The target was a cytoplasmic protein from Cytobacillus oceanisediminis.

Target sequence: MSSGGNAYVHQTKVRGTIDIGSGFKGEKADIKGMITTGGNLEAETLSLQGGFEVGGVLNAGTMDIGLRFSVNKAEEIVGGKIIIKKNPSIPFFSFGKGGRLEAKIIEGDDIYLENTKADAVRGHHVKIGPGCEIGIVEYSGTYEYKSESVVKANKKI

Starting minibinder sequence: DDAEFEFTFRDADGREGRIVYIFRGRRVTRIERDAAAVELMRQAARPSIVDGRPRLRIPEIPALPPQ

A model of the two together, with the target as the first chain:
Amino acid sequence: MSSGGNAYVHQTKVRGTIDIGSGFKGEKADIKGMITTGGNLEAETLSLQGGFEVGGVLNAGTMDIGLRFSVNKAEEIVGGKIIIKKNPSIPFFSFGKGGRLEAKIIEGDDIYLENTKADAVRGHHVKIGPGCEIGIVEYSGTYEYKSESVVKANKKI
Amino acid sequence: DDAEFEFTFRDADGREGRIVYIFRGRRVTRIERDAAAVELMRQAARPSIVDGRPRLRIPEIPALPPQ
Repeated sequence: MSSGGNAYVHQTKVRGTIDIGSGFKGEKADIKGMITTGGNLEAETLSLQGGFEVGGVLNAGTMDIGLRFSVNKAEEIVGGKIIIKKNPSIPFFSFGKGGRLEAKIIEGDDIYLENTKADAVRGHHVKIGPGCEIGIVEYSGTYEYKSESVVKANKKI
Repeated sequence: DDAEFEFTFRDADGREGRIVYIFRGRRVTRIERDAAAVELMRQAARPSIVDGRPRLRIPEIPALPPQ
């Protein structure tokens, strides 16, 4: 399937802009800035303040993401604990209107989202904060949402 | 203007390799601690300044070296 493979990096700390043409697999990643991967981005723990474009699946056991720049993308986001929030630190001059995330599917155990557009969000405990546009939320435990967001359907599973 | 990119690798013996790229202005400094993975990362990584901004490009992150 994939030749060249995804390399494993124990710890990664980034302050700046990094472009990875392939996939990335690591244990701990702490990113302040911009990361682009051509393939999947995988970690045990991911702390990201800034922006990202992932050419496939963003997969982390725990992820804490502050969306700062323009539109951020992944096809799928998969995790255990997923926290994705708007980053309140806005540059004094910025092309972005605050950070926004687009994904098709977001799936996890405990999920909190802000400023996210997704076709489906699936989890055990799902909380939808402001700025979201979501096609369907499927939850097995609890579901909460803010009236400032659009969630077209929800279903307990 | 300033940037930092740090990677650590752990081999099967538990030894840690480390490589750091530090950008200050237009200068790039690289700091390494020995490990086979560090050498592979050093060969793959391409530090640059694009439009006055530091960037680290890695076309393909190398596989962990065999132990």

All structures and binding effects described here were inferred by computation, not observed in experiments.

The first mutant, I61M/A63D/P66A, altered the binder's C-terminal loop. I61 had rested against target A7, I20 and F24, A63 had grazed target A7, and P66 had no regular partner. The predicted consequence was enhanced binding. M61 kept the same partners, including a backbone hydrogen bond to target S22, while D63 brushed target G5 and N6. Flexible methionine may have fitted the hydrophobic patch better, although no swap was isolated. This mutant became the working design.

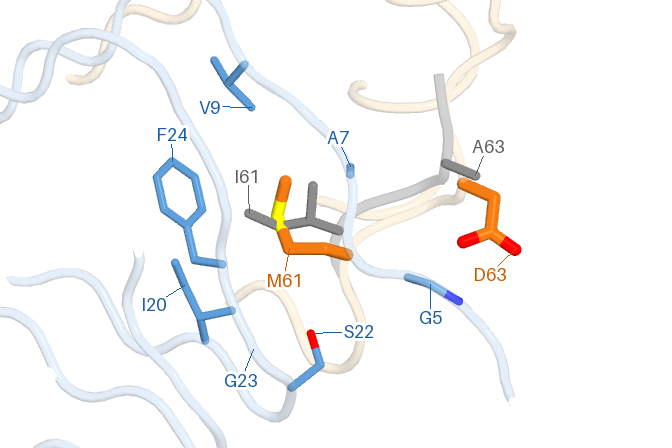
I61M and A63D near target G5, A7, I20, S22 and F24, with old side chains gray, new ones orange and target residues blue. Dashes in these pictures mark polar contacts in a single prediction; the text goes by what most predictions agree on, which may be fewer bonds.

A3V/E6N/F7L changed the first strand, where A3 had skimmed target R15 and G16, E6 had paired with the backbone of target K13, and F7 had lain against target V9, T12 and I18. The mutant was predicted to perform far worse than the working design. V3 and N6 preserved their contacts, but L7 reached only target T12, suggesting that leucine could not cover the surface spanned by the ring.

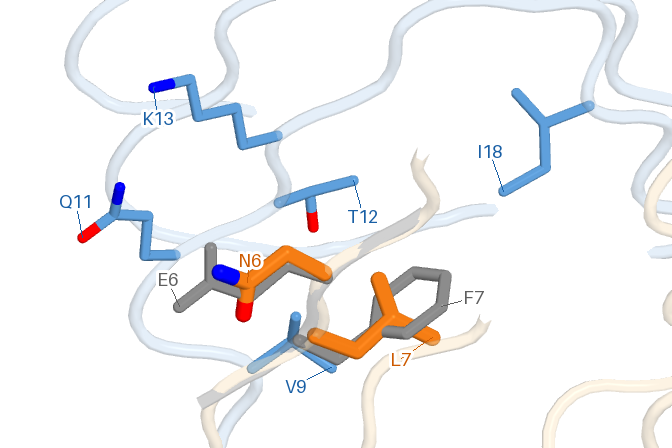
F7L and E6N with target V9, T12, K13 and I18.

E32A/R42A/R57V removed charges from the third strand, the helix and the fifth strand. Of the old residues, only R57 had met the target, lightly, at D19. The mutant was predicted to bind more strongly, and it became the working design. V57 remained just as marginal, so contacts did not explain the gain, though valine's preference for strands may have steadied the binding edge.

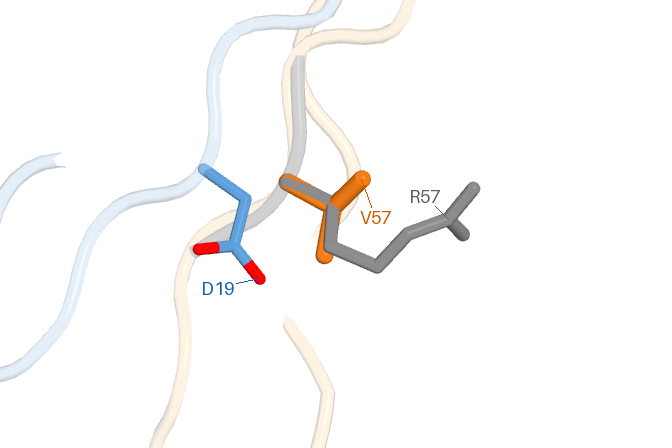
R57V beside target D19.

R30E/V38A/L40R replaced third-strand and helix residues that had no lasting contact with the target. With these swaps, the target was expected to be held about equally tightly. The new residues also stayed off the interface and were not kept.

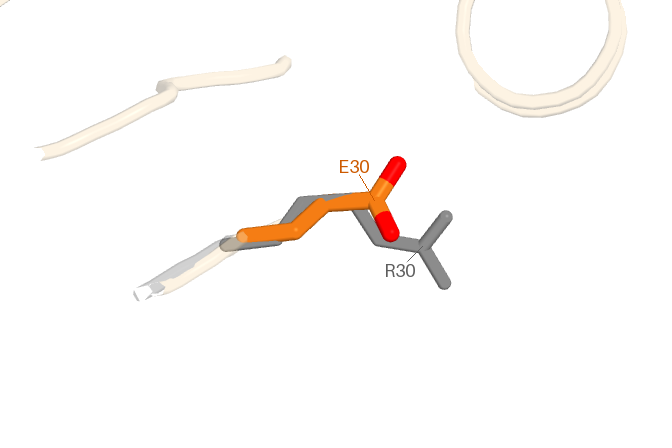
R30E, with no target residue near enough to draw.

R27T/A37S/R53E was tried at noncontacting positions in the third strand, helix and fifth strand. Modelled binding held roughly steady, and the working design was unchanged. None of the replacements engaged the target, which probably made the shift in charge easy to tolerate.

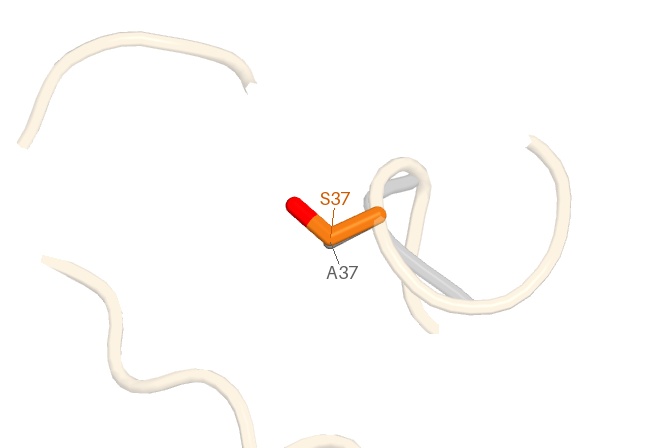
A37S, with no target residue in drawing range.

V57R/M61A/A66P restored two starting residues and shortened M61, which in the working design leaned on target I20 and F24. V57 and A66 had only grazed target D19 and N6, respectively. Recognition of the target was predicted to deteriorate. A61 retained the backbone bond to target S22 but lost the hydrophobic packing. That loss was a plausible cause, though the reversions could have contributed.

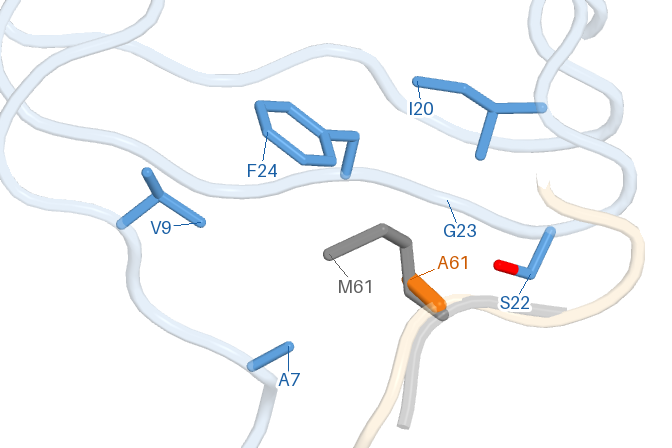
M61A with target A7, I20, S22 and F24.

F7E/P59D/L64K introduced charges into the first strand and terminal loop. F7 had covered target V9, T12 and I18, P59 had bonded to the backbone of target G21, and L64 had contacted target A7. Severe impairment of binding followed in the prediction. The binder shifted, E7 made only glancing contacts, D59 disengaged, and binder L56 lost its backbone pairing with target T17. A new salt bridge from K64 to target E27 apparently could not compensate. Placing a carboxylate against a largely nonpolar surface was a likely cost.

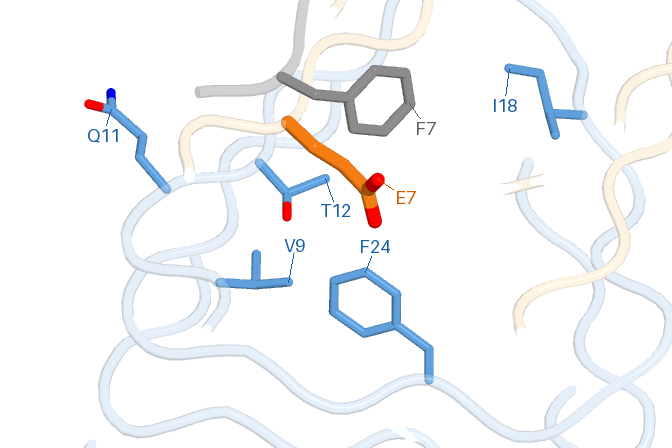
F7E with target V9, Q11, T12 and I18.

In A37F/P59E/A66P, the helix residue A37 had been free of the target, P59 had paired with target G21, and A66 had brushed target N6. Computed performance fell below that of the working design. E59 made backbone bonds to target G21 and S22, while binder T8 lost a hydrogen bond to target Q11. The contacts gave no clear explanation, but losing proline's rigidity at position 59 may have loosened the loop.

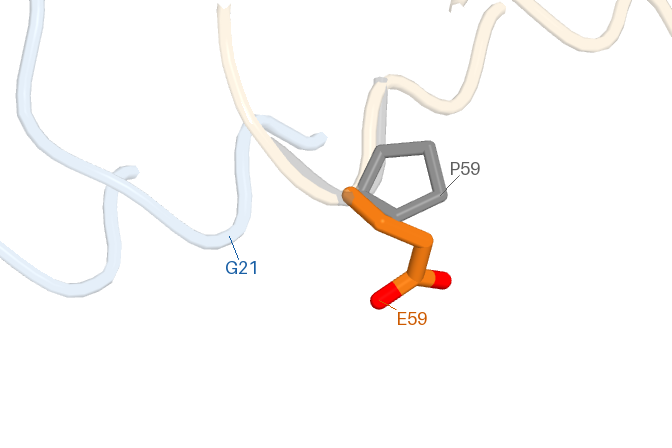
P59E beside target G21.

A3K/F7L/F9E returned to the first strand, where A3 had bordered target R15 and G16, F7 had spanned target V9, T12 and I18, and F9 had also rested on V9. This mutant was predicted to bind far less strongly. It could not be placed reliably on the target, so its contacts were unknown. Removing both rings plausibly stripped the strand of much of its hydrophobic support.

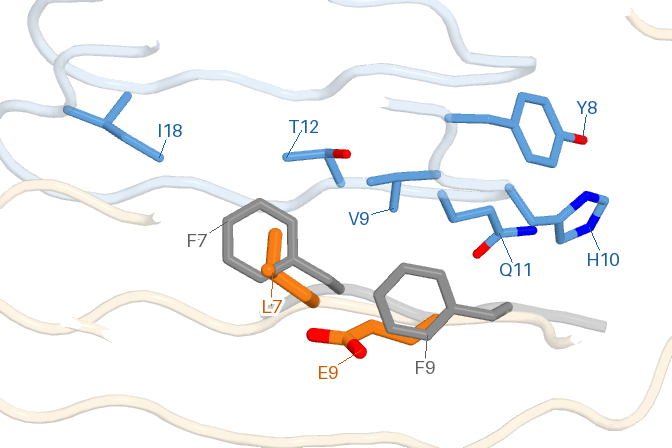
F7L and F9E with target V9, H10, T12 and I18.

R55L/L56F/Q67N altered the fifth strand and the free C-terminus. R55 had lain along target T17 and formed a salt bridge with D19, while L56 had paired with the backbone of both and touched target I18. The mutant was expected to hold the target more weakly. F56 preserved leucine's contacts, but L55 kept only target T17. The missing salt bridge or the added bulk at position 56 could have been responsible.

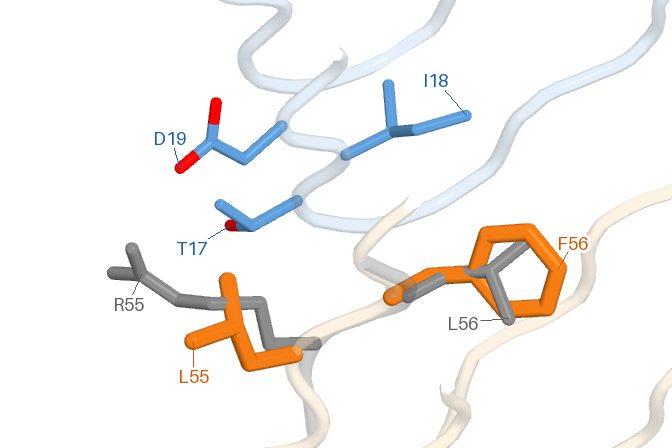
L56F and R55L with target T17, I18 and D19.

F7Y/F9W/R55E enlarged both rings that met target V9 and reversed the charge that had paired with target D19. Modelled binding dropped sharply, and no dependable arrangement of the complex emerged. The larger, more polar rings may have fitted poorly, and E55 may have repelled target D19, but these effects could not be separated.

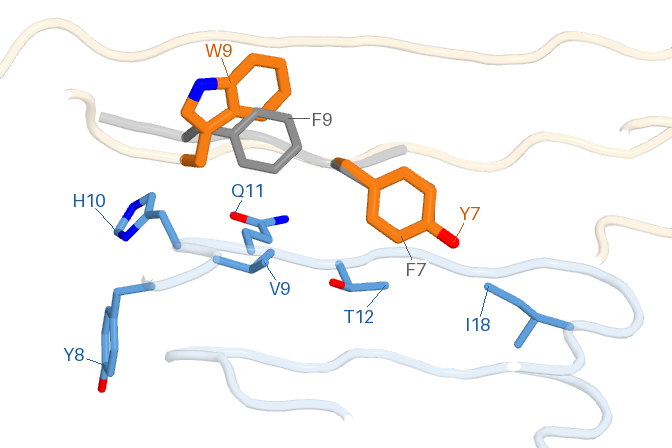
F7Y and F9W with target V9, H10, T12 and I18.

A3T/E6D/I58L made modest changes to both contacting strands. A3 had skimmed target R15 and G16, E6 had paired with target K13, and I58 had bonded to the backbone of target D19 and G21 while resting on I20. Recognition was predicted to deteriorate greatly. Yet D6 and L58 kept those contacts, and T3 settled against target R15, leaving the decline unexplained by contacts. Aspartate and leucine favor strands less than the residues they replaced, which may have mattered.

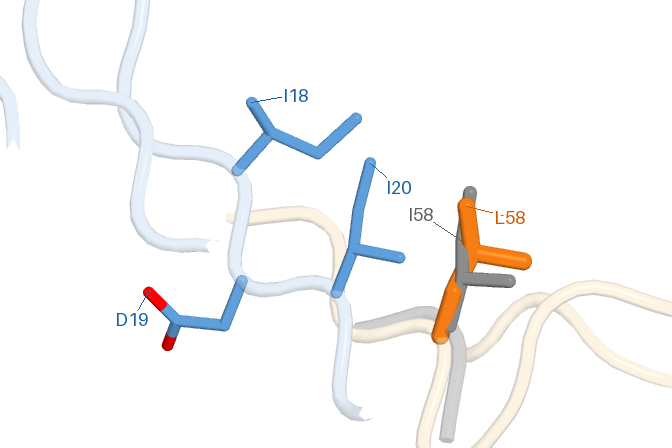
I58L with target I18, D19 and I20.

R27T/R30E/A35G changed the third strand and a following loop, at positions lacking any stable target contact. The computed result was enhanced binding, and the mutant became the working design. The new residues also lay outside the interface, so an indirect effect of charge or loop geometry seemed likely. R27T and R30E had each appeared in a neutral mutant, which left open whether A35G or the combination mattered.

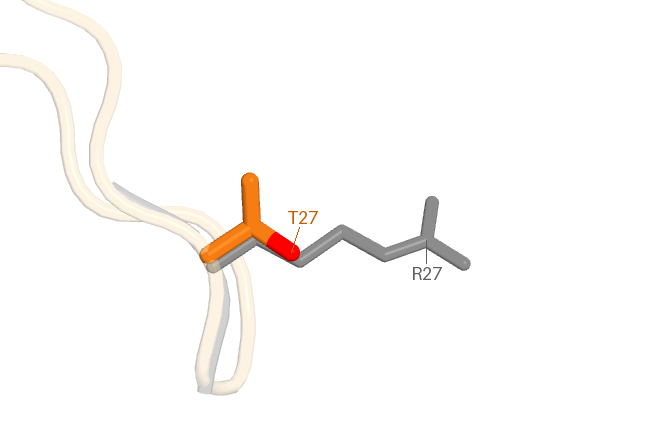
R27T, with no target residue close enough to show.

R26D/L40R/R53E altered loop, helix and fifth-strand residues that had not engaged the target. Its predicted performance was about level with the working design, and it was not retained. The new charges found no target partners, consistent with tolerant positions.

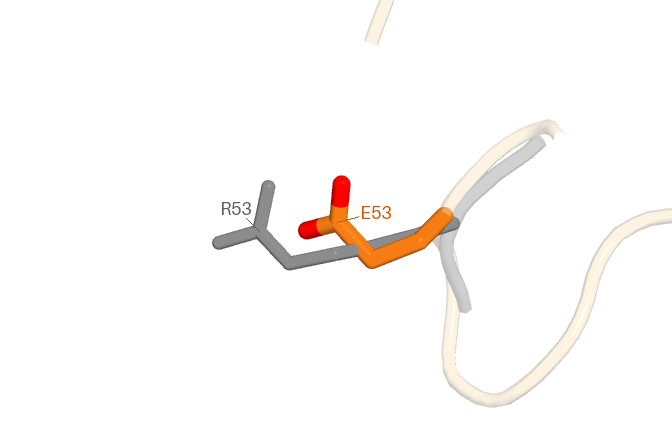
R53E, with no target residue near enough to appear.

R26D/D34G/R53E combined two of those swaps with a glycine at another noncontacting loop position. It was predicted to bind about as strongly and was set aside. The replacements stayed clear of the target, but binder R55 lost its salt bridge and packing with target D19, suggesting that this pairing was dispensable here.

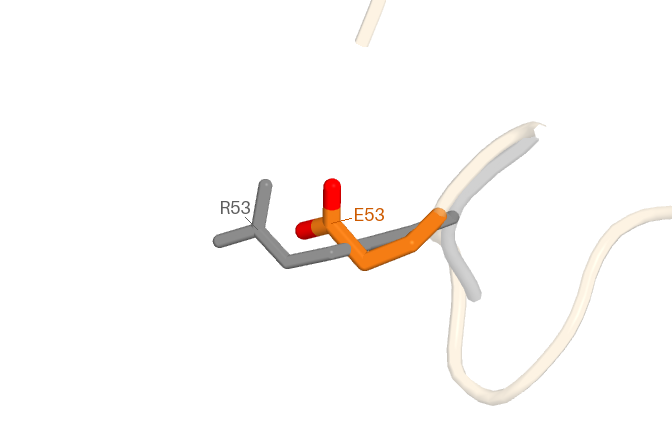
R53E, with the target beyond drawing range.

D2E/L56R/E60Y replaced L56, which had paired with target T17 and D19 and lain against I18, along with loop residues that had grazed target R15 and S22. The target was expected to be held far more weakly. No trustworthy placement was obtained, but forcing charged arginine against the nonpolar target I18 was a likely cause.

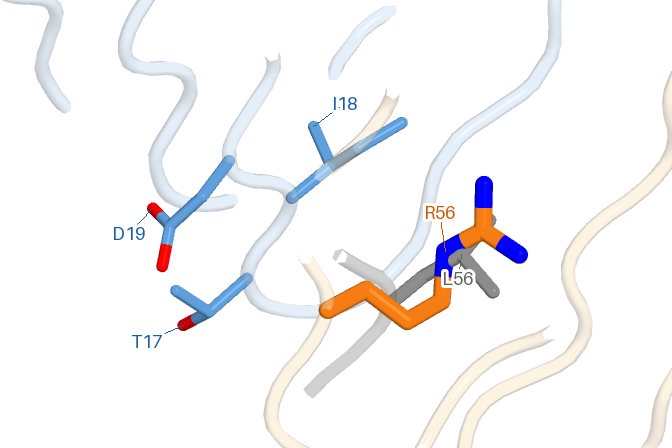
L56R, laid onto the earlier design's pose, with target T17, I18 and D19.

A3Q/I58M/A66N was tried next. A3 had lightly met target R15 and G16, I58 had rested on target I20, and A66 had no persistent partner. Binding fell steeply in the model. Q3 gained packing with target G16 and a hydrogen bond to the T17 backbone, whereas M58 kept its backbone bonds but lost target I20. Together with the I58L mutant, this suggested a preference for β-branched isoleucine, although both mutants also changed binder A3.

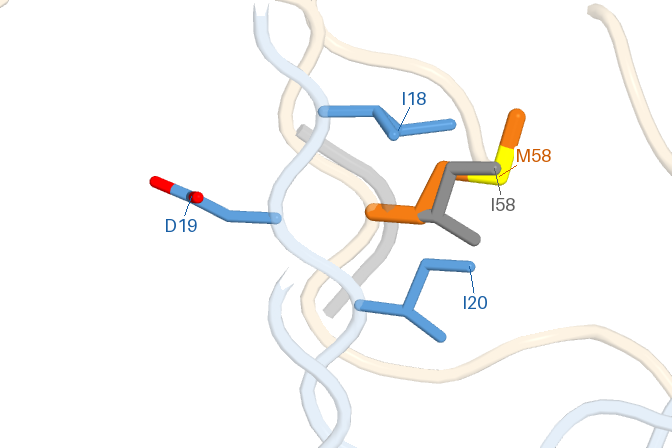
I58M with target I18, D19 and I20.

In E6D/E60Q/L64Q, E6 had paired with target K13, E60 had brushed target S22, and L64 had leaned on target A7 and Y8. Recognition was predicted to continue essentially unaltered, and the swaps were not adopted. D6 kept its pairing, Q60 stayed peripheral, and Q64 only skimmed target S3, G23 and F24. New contacts between binder R10 and target Y8 may have offset the lost packing. The tolerance of E6D here pointed toward I58L or A3T in the earlier decline.

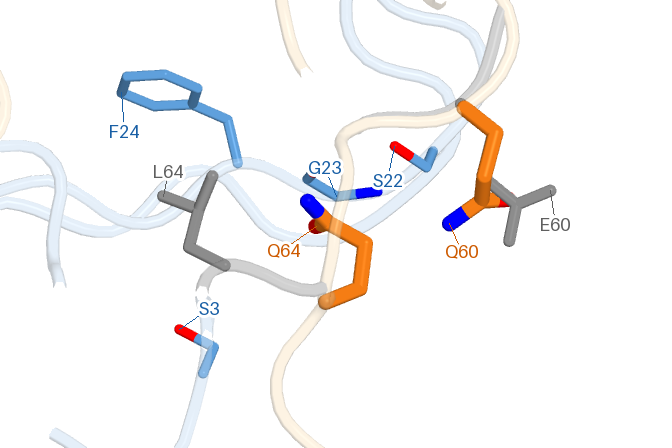
L64Q and E60Q with target S3, S22, G23 and F24, the old binder laid onto the new pose.

The best design overall combined I61M/A63D/P66A, E32A/R42A/R57V and R27T/R30E/A35G. It had a confidently modelled interface and was predicted to bind far better than the start.

Final sequence: DDAEFEFTFRDADGREGRIVYIFRGRTVTEIARDGAAVELMAQAARPSIVDGRPRLVIPEMPDLPAQ

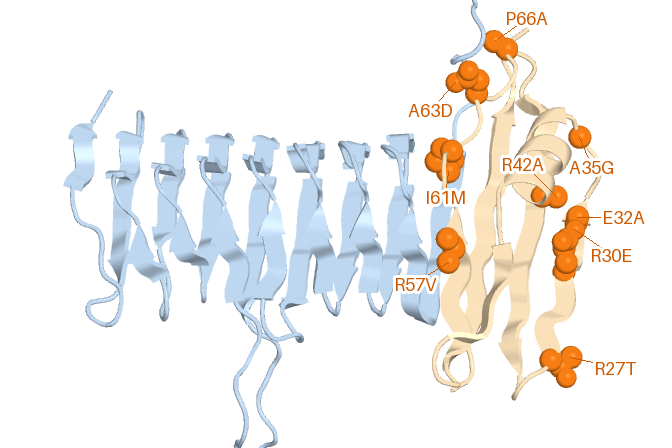
The whole final complex, with the target pale blue, the binder pale orange and side chains that differ from the start as orange spheres.

The predictions favored a binder that paired backbone to backbone with the target's strands, using E4, E6 and T8 along target H10 to R15, and L56, I58 and P59 along target T17 to G21. Hydrophobic side chains supported this pairing: phenylalanines at binder positions 5, 7 and 9 over target V9, T12, V14 and I18, leucine at 56 against target I18, isoleucine at 58 against target I20, and methionine at 61 against target I20 and F24. Proline at 59 and a small residue at 3 appeared preferable, though neither was tested alone. Arginine at 55 complemented target D19 without its salt bridge seeming essential, and positions 6, 60 and 64 accepted some polar replacements.

The predictions argued against resizing the rings at 7 and 9, placing charge at 7, 9 or 56, replacing I58, or truncating M61, with the caveat that each swap came alongside others. They favored leaving the hydrophobic residues of the pairing strands intact while adjusting the terminal loop and positions at or beyond the edge of the interface.